The starting design was a 91-residue minibinder against a heavy-metal-associated domain-containing protein from an unclassified Bartonella.

Target sequence, possibly a single domain of the protein: MSENADIVFRVADMTCGHCVKSVTNAIVEALPNAIVKADVASHLVTVSGTQDAAKVKQAIIDADYTPEAV

Starting design: SKEEILDAVKRVIKEARDKNFEETFKLIYNTFLDKFKELFPNLSEEEVEEILIEFAIAMIADLDLHKEGRISEETVVRRMRRFFLEELAAN

Predicted structure:
């Protein structure tokens, strides 16, 4: 079986509950089939349902946040 | 008005520089309560207060990042504007 790896970014400036909502909304708008798990405590954004890491990264940037590849 | 809210965000950034969490929360709450009532006229006072509390917590988090030099004043303004537009769309 093929392994489907999630796309993971660290977003250190995502520090509040509403920030999670903004980042999630931006990703889903860009990639409607994406499933987003964002965690403030770890600053990690994990995205499944897509392989387009560049588009995920750009969506986070467009929401005014700073993604780093993990 | 939207312009009044953005101007108020800029004033709070300046005034909050030397304030602790509780002082900053009170500043934001008092600065924005009437403005939020104007912009969400179909919501109850309780519903407006819930949005305002969430706004204040989000703004304090961004102000802390700004004081640490991690994000610019412009970024704080843009993020708080986005909060605002998202809540208008939802309500």
């Amino acid at each position: 079986m093929s392994e489907n790896a999630d796309i993971v970014f660290r977003v250190a400036d995502m520090t509040c509950g509403h920030c999670v909502k903004s980042v999630t909304n931006a990703i889903v708008e860009a990639l409607p089939n994406a499933i987003v798990k964002a965690d403030v405590a770890s600053h990690l954004v994990t995205v499944s349902g897509t392989q387009d890491a560049a588009k995920v990264k750009q969506a986070i940037i467009d929401a005014d946040y700073t993604p780093e590849a993990v | 008005s939207k312009e009044e809210i953005l101007d108020a965000v800029k004033r709070v950034i300046k005034e909050a520089r030397d304030k602790n969490f509780e002082e900053t929360f009170k500043l934001i709450y008092n600065t924005f309560l009437d403005k939020f009532k104007e912009l969400f006229p179909n919501l109850s006072e309780e519903e407006v207060e819930e949005i305002l509390i969430e706004f204040a917590i989000a703004m304090i988090a961004d102000l802390d990042l700004h004081k640490e030099g991690r994000i610019s004043e412009e970024t704080v303004v843009r993020r708080m504007r986005r909060f605002f537009l998202e809540e208008l769309a939802a309500n």

Every structure and effect described here was computed, with nothing measured in a lab.

The binder met the target mainly through helices 3 and 4. On helix 4, R78, R79 and R82 formed salt bridges with an acidic patch made of the target's loop residues D13 and D64. Further along, binder F83, E86 and E87 faced the target helix bearing H18, K21 and S22. On helix 3, E54 hydrogen-bonded to target H18, and L65 rested against target D13 and T15. Between the two helices, binder R70 hydrogen-bonded to the backbone of target A12.

## Variant 1: positions 82 and 87

Two edits were made on helix 4, R to Q at position 82 and E to R at position 87. R82 had formed a salt bridge with target D64 and hydrogen bonds to the backbone of target D62 and A63, while E87 had paired with target K21. Predicted affinity decreased sharply. The variant could not be placed reliably on the target. Removing two charge pairs and bringing an arginine near a lysine was a plausible cause, though neither edit was tested alone.

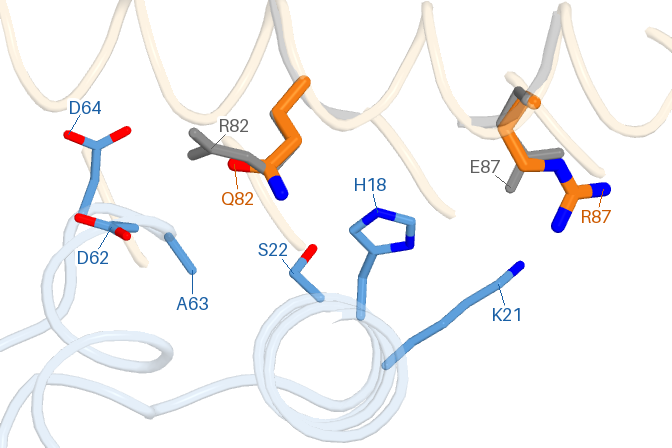
R to Q at position 82 and E to R at position 87, overlaid on the earlier pose, with old side chains gray, new ones orange, and target residues including K21, D62, A63 and D64 blue. Here and below, any dashes link polar atoms that lie close in one sampled model; the discussion ignores those that don't recur across predictions.

## Variant 2: position 63

The edit L to M at position 63 changed a helix 3 residue that had no consistent contact with the target. Predicted binding was essentially unchanged, and the starting design was retained. The methionine also stayed clear of the target. A salt bridge appeared between binder E54 and target K21, without evident benefit.

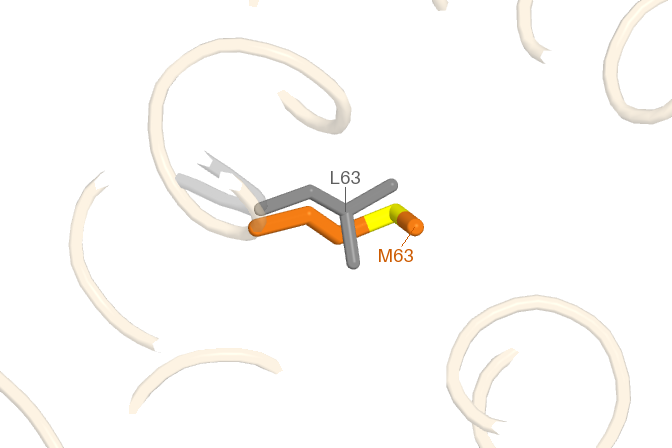
L to M at position 63, with no target residue near enough to draw.

## Variant 3: position 58

On helix 3, A to I at position 58 replaced an alanine that only grazed target C16 and H18. The variant was predicted to bind far more weakly, and no dependable binding arrangement emerged. Isoleucine branches close to the backbone, and that bulk may not have fitted here.

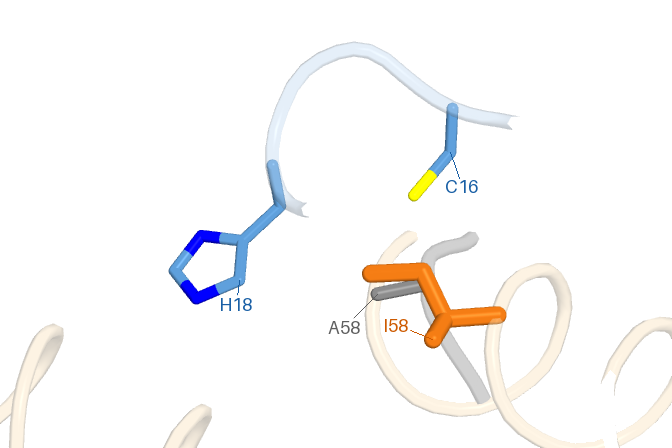
A to I at position 58, beside target C16 and H18.

## Variant 4: positions 61 and 65

This variant combined A to R at position 61 with L to Q at position 65, both on helix 3. A61 had lightly brushed target T15 and C16, and L65 had lain against target D13 and T15. The pair was computed to be strongly unfavorable, leaving the binder's placement uncertain. Arginine may have crowded the target loop, glutamine may have lost the leucine's nonpolar packing, or both.

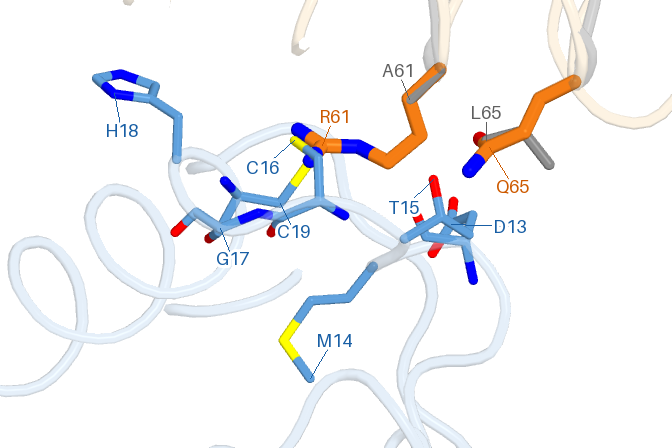
A to R at position 61 and L to Q at position 65, overlaid on the earlier pose, with target residues D13 through C19.

## Variant 5: position 58

The alanine at the edge of target C16 and H18 was changed again, this time A to Q at position 58. Predicted affinity increased, and the variant became the best design so far. Q58 settled against target C16 and C19 and hydrogen-bonded to target H18. Glutamine is slender near the backbone and has a polar tip, which probably let it reach the cysteines and engage the histidine without crowding.

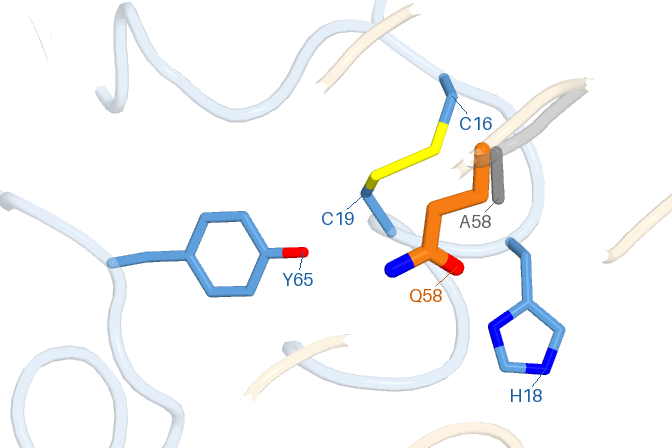
A to Q at position 58, with target C16, H18, C19 and Y65.

## Variant 6: position 58

Next, Q to S at position 58 replaced the glutamine that contacted target C16, H18 and C19. This was predicted to weaken binding, so Q58 stayed. Serine made only glancing contact with target C16 and H18, much as alanine had. A polar group apparently needed enough length behind it to be useful.

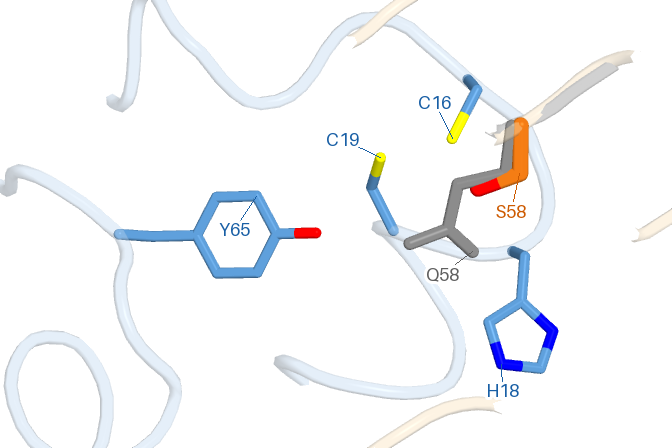
Q to S at position 58, with target C16, H18, C19 and Y65.

## Variant 7: position 41

The edit P to S at position 41 altered a binder loop residue with no lasting target contact. It was computed to be neutral and was not kept. The serine did not engage the target either, and any added loop flexibility seemed to matter little.

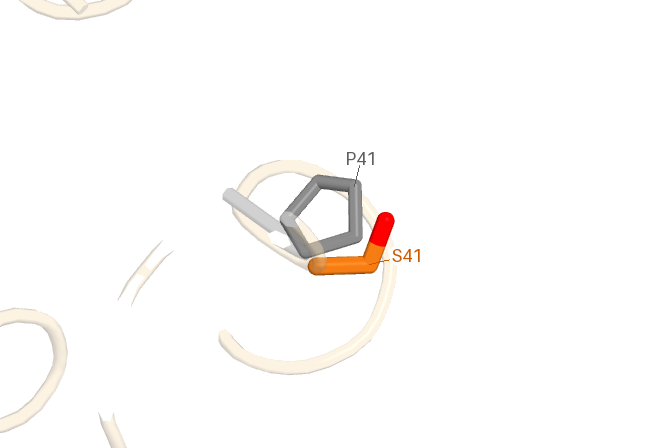
P to S at position 41, with no target residue within drawing range.

## Variant 8: position 86

On helix 4, E to A at position 86 replaced a glutamate that leaned on target S22 and hydrogen-bonded to it. The variant was predicted to bind more weakly than the best design so far. Alanine made no regular contact with the target. The loss could have reflected the missing hydrogen bond, the missing packing, or both.

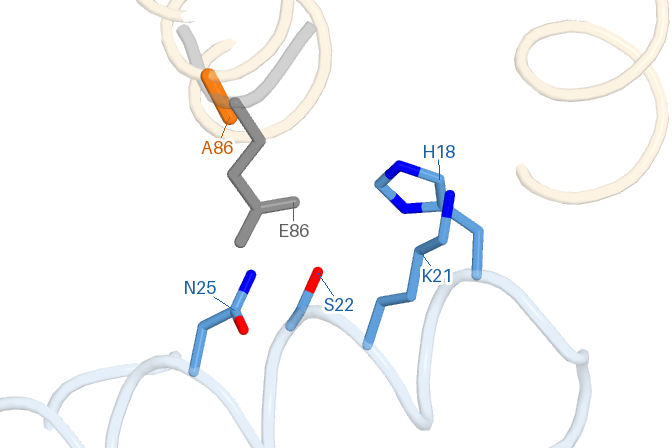
E to A at position 86, with target H18, K21, S22 and N25.

## Variant 9: positions 61 and 65

Here A to D at position 61 accompanied L to I at position 65. The alanine had just reached target T15 and C16, and the leucine had covered target D13 and T15. Predicted affinity decreased greatly, and the complex could not be modelled with confidence. A charge in a tight space or a differently branched side chain could each have disturbed the fit. As in variant 4, the two positions' effects could not be separated.

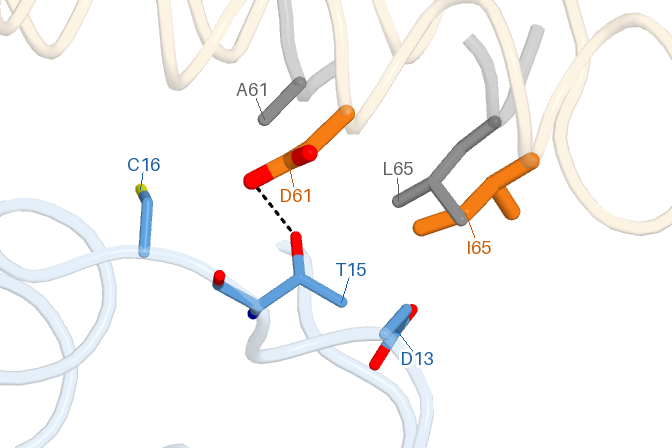
A to D at position 61 and L to I at position 65, with target D13, T15 and C16.

## Variant 10: position 19

In a binder loop, K to M at position 19 replaced a lysine that had no stable partner on the target. Predicted affinity stayed about level, and the edit was not carried forward. The methionine found no partner either. Elsewhere, binder R79 gained packing against target D64, to no apparent effect.

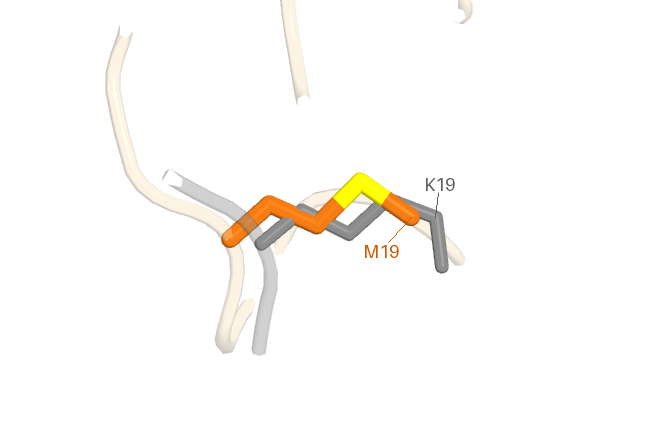
K to M at binder position 19, with no target residue close enough to show.

## Variant 11: position 71

The edit I to E at position 71 lay in the loop between helices 3 and 4, where isoleucine had made marginal contact with target D13. It was predicted to weaken binding severely, and no trustworthy placement was found. A carboxylate near target D13 would probably be repelled, and the isoleucine may also have supported the binder's own loop.

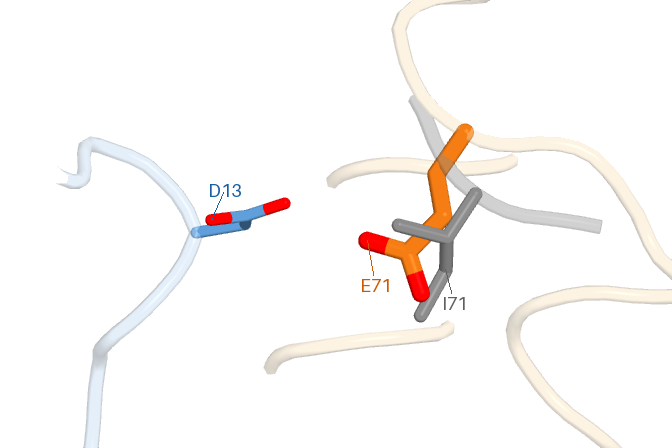
I to E at position 71, beside target D13.

## Variant 12: positions 66 and 75

This variant paired H to K at position 66, on helix 3, with T to V at position 75, on helix 4. H66 had no persistent target contact, and T75 had skimmed target D64. The combination was computed to be favorable, and both edits joined Q58 in the best design so far. K66 remained out of contact and V75 still only skimmed target D64, so the contacts did not explain the gain. Extra positive charge near the acidic patch or better packing within the binder might have contributed, but neither edit could be credited alone.

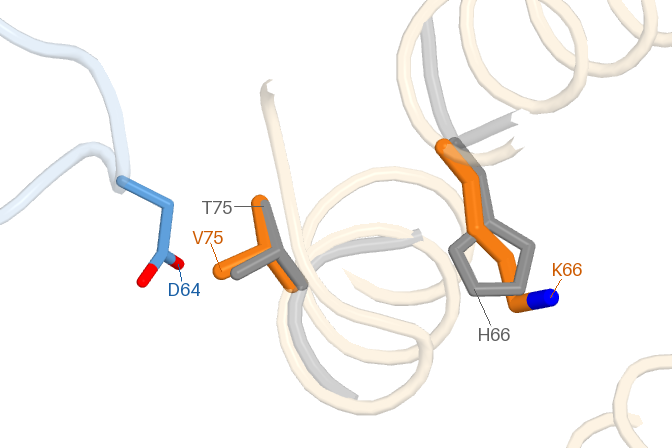
H to K at position 66 and T to V at position 75, with target D64.

## Variant 13: position 86

The edit E to I at position 86 replaced a glutamate that, in the best design so far, hydrogen-bonded to target H18 and S22 and lay against that serine. The variant was predicted to bind more tightly, and the edit was carried forward. I86 nestled against target H18 and S22, and binder E54 gained a salt bridge with target K21. Together with the alanine result, this suggested that covering the target helix mattered more here than hydrogen bonding to it.

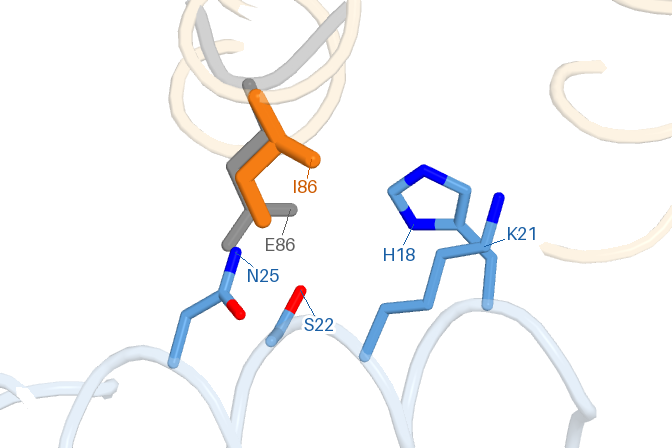
E to I at position 86, with target H18, K21, S22 and N25.

## Variant 14: position 78

On helix 4, R to A at position 78 replaced an arginine that lay along target D64 and formed a salt bridge with it. Predicted affinity decreased steeply, and the binder no longer had a well-defined position on the target. Because this was a single edit, it pointed to R78 as an anchor, probably through both its charge and its reach.

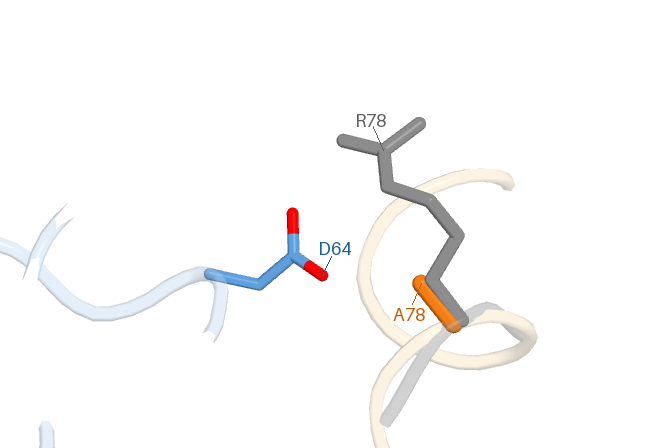
R to A at position 78, overlaid on the earlier pose beside target D64.

## Variant 15: positions 54 and 87

The edits were E to V at position 54 and E to R at position 87. Both glutamates had formed salt bridges with target K21, and E87 had also hydrogen-bonded to target H18. The pair was computed to be highly unfavorable and yielded no reliable model of the complex. The likely reason was that target K21 lost both acidic partners and faced a positive charge instead. Arginine at position 87 had also featured in variant 1, but its own effect was never isolated.

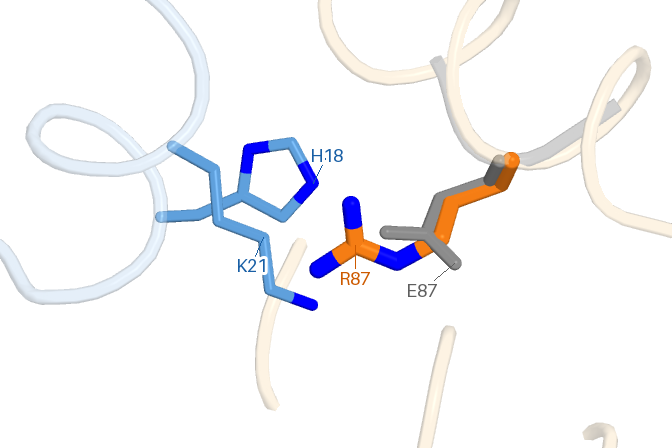
E to R at position 87, overlaid on the earlier pose with target H18 and K21.

## Variant 16: position 58

The edit Q to L at position 58 replaced the glutamine that rested on target C16 and C19 and hydrogen-bonded to target H18. The variant was predicted to bind much more weakly. Leucine kept only the contact with target C16. As with isoleucine earlier, a branched nonpolar side chain seemed poorly suited to this site, and it offered the histidine no hydrogen bond.

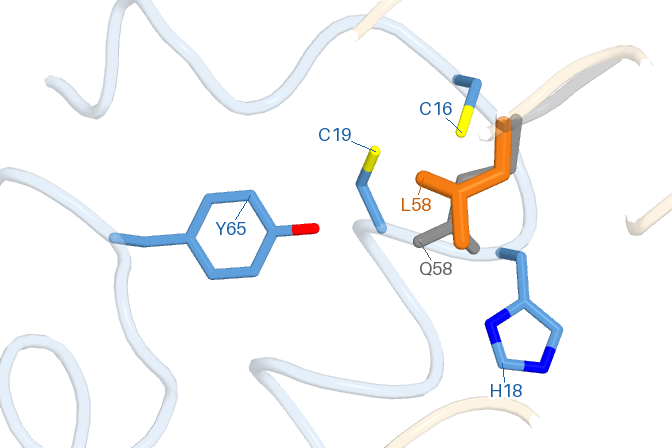
Q to L at position 58, with target C16, H18, C19 and Y65.

## Variant 17: positions 58 and 86

Here Q to E at position 58 came with I to L at position 86. Q58 had engaged target C16, H18 and C19, while I86 had covered target H18 and S22. Together the edits were predicted to weaken binding greatly, and neither was kept. E58 touched only target C16, whereas L86 preserved the isoleucine's contacts and added target N25. This made position 58 the likelier cause, although the variant did not isolate it. Glutamate resembles glutamine in shape, but it lacks the amide's hydrogen-bond donor and its charge is costly to bury.

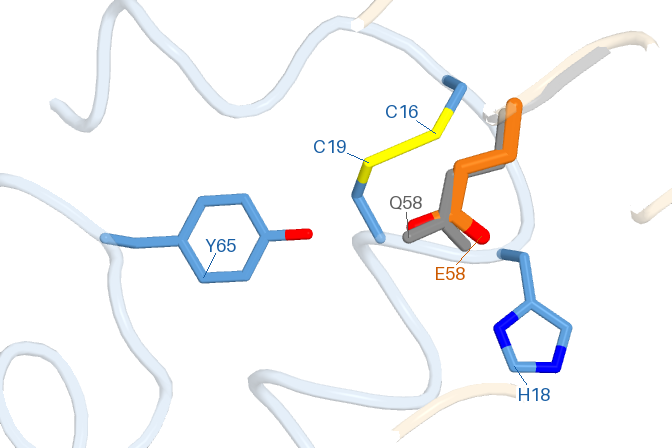
Q to E at position 58, with target C16, H18, C19 and Y65.

## The final design and what the target favored

The best design overall was variant 13, which was predicted to bind far more tightly than the start. It carried A to Q at position 58, H to K at position 66, T to V at position 75 and E to I at position 86.

Final design: SKEEILDAVKRVIKEARDKNFEETFKLIYNTFLDKFKELFPNLSEEEVEEILIEFAIQMIADLDLKKEGRISEEVVVRRMRRFFLIELAAN

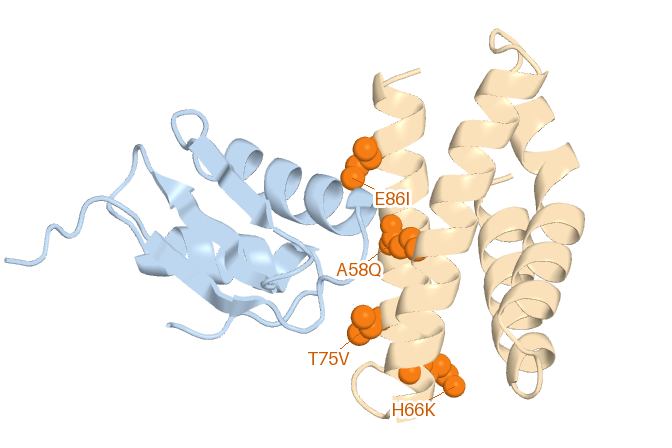
The whole final complex, with the target pale blue, the binder pale orange and the side chains that differ from the start shown as orange spheres.

The predictions favored matching charges at both ends of the interface. At the acidic patch, binder R78 paired with target D64, R79 paired with target D13 and lay against target Y65, and R82 hydrogen-bonded to the backbone of target D62. At the other end, binder E54 and E87 paired with target K21. Of these binder residues, only R78 was tested alone.

Between those ends, the predictions favored glutamine at position 58, a long, neutral, polar side chain that reached target C16, H18 and C19. They also favored a sizeable nonpolar residue at position 86, covering target H18 and S22. Binder F83 on target H18 and binder L65 on target D13 and T15 completed the packing, and binder K66 and V75 were favorable as a pair for unclear reasons.

The predictions argued against short or branched nonpolar residues at position 58, and probably against an acid there. They also disfavored trimming position 78 or 86 to alanine, putting an acid at position 71 near target D13, and the paired edits that stripped salt bridges or replaced the binder's small A61 and nonpolar L65. Single edits away from the interface, at binder positions 19, 41 and 63, left predicted binding about where it was.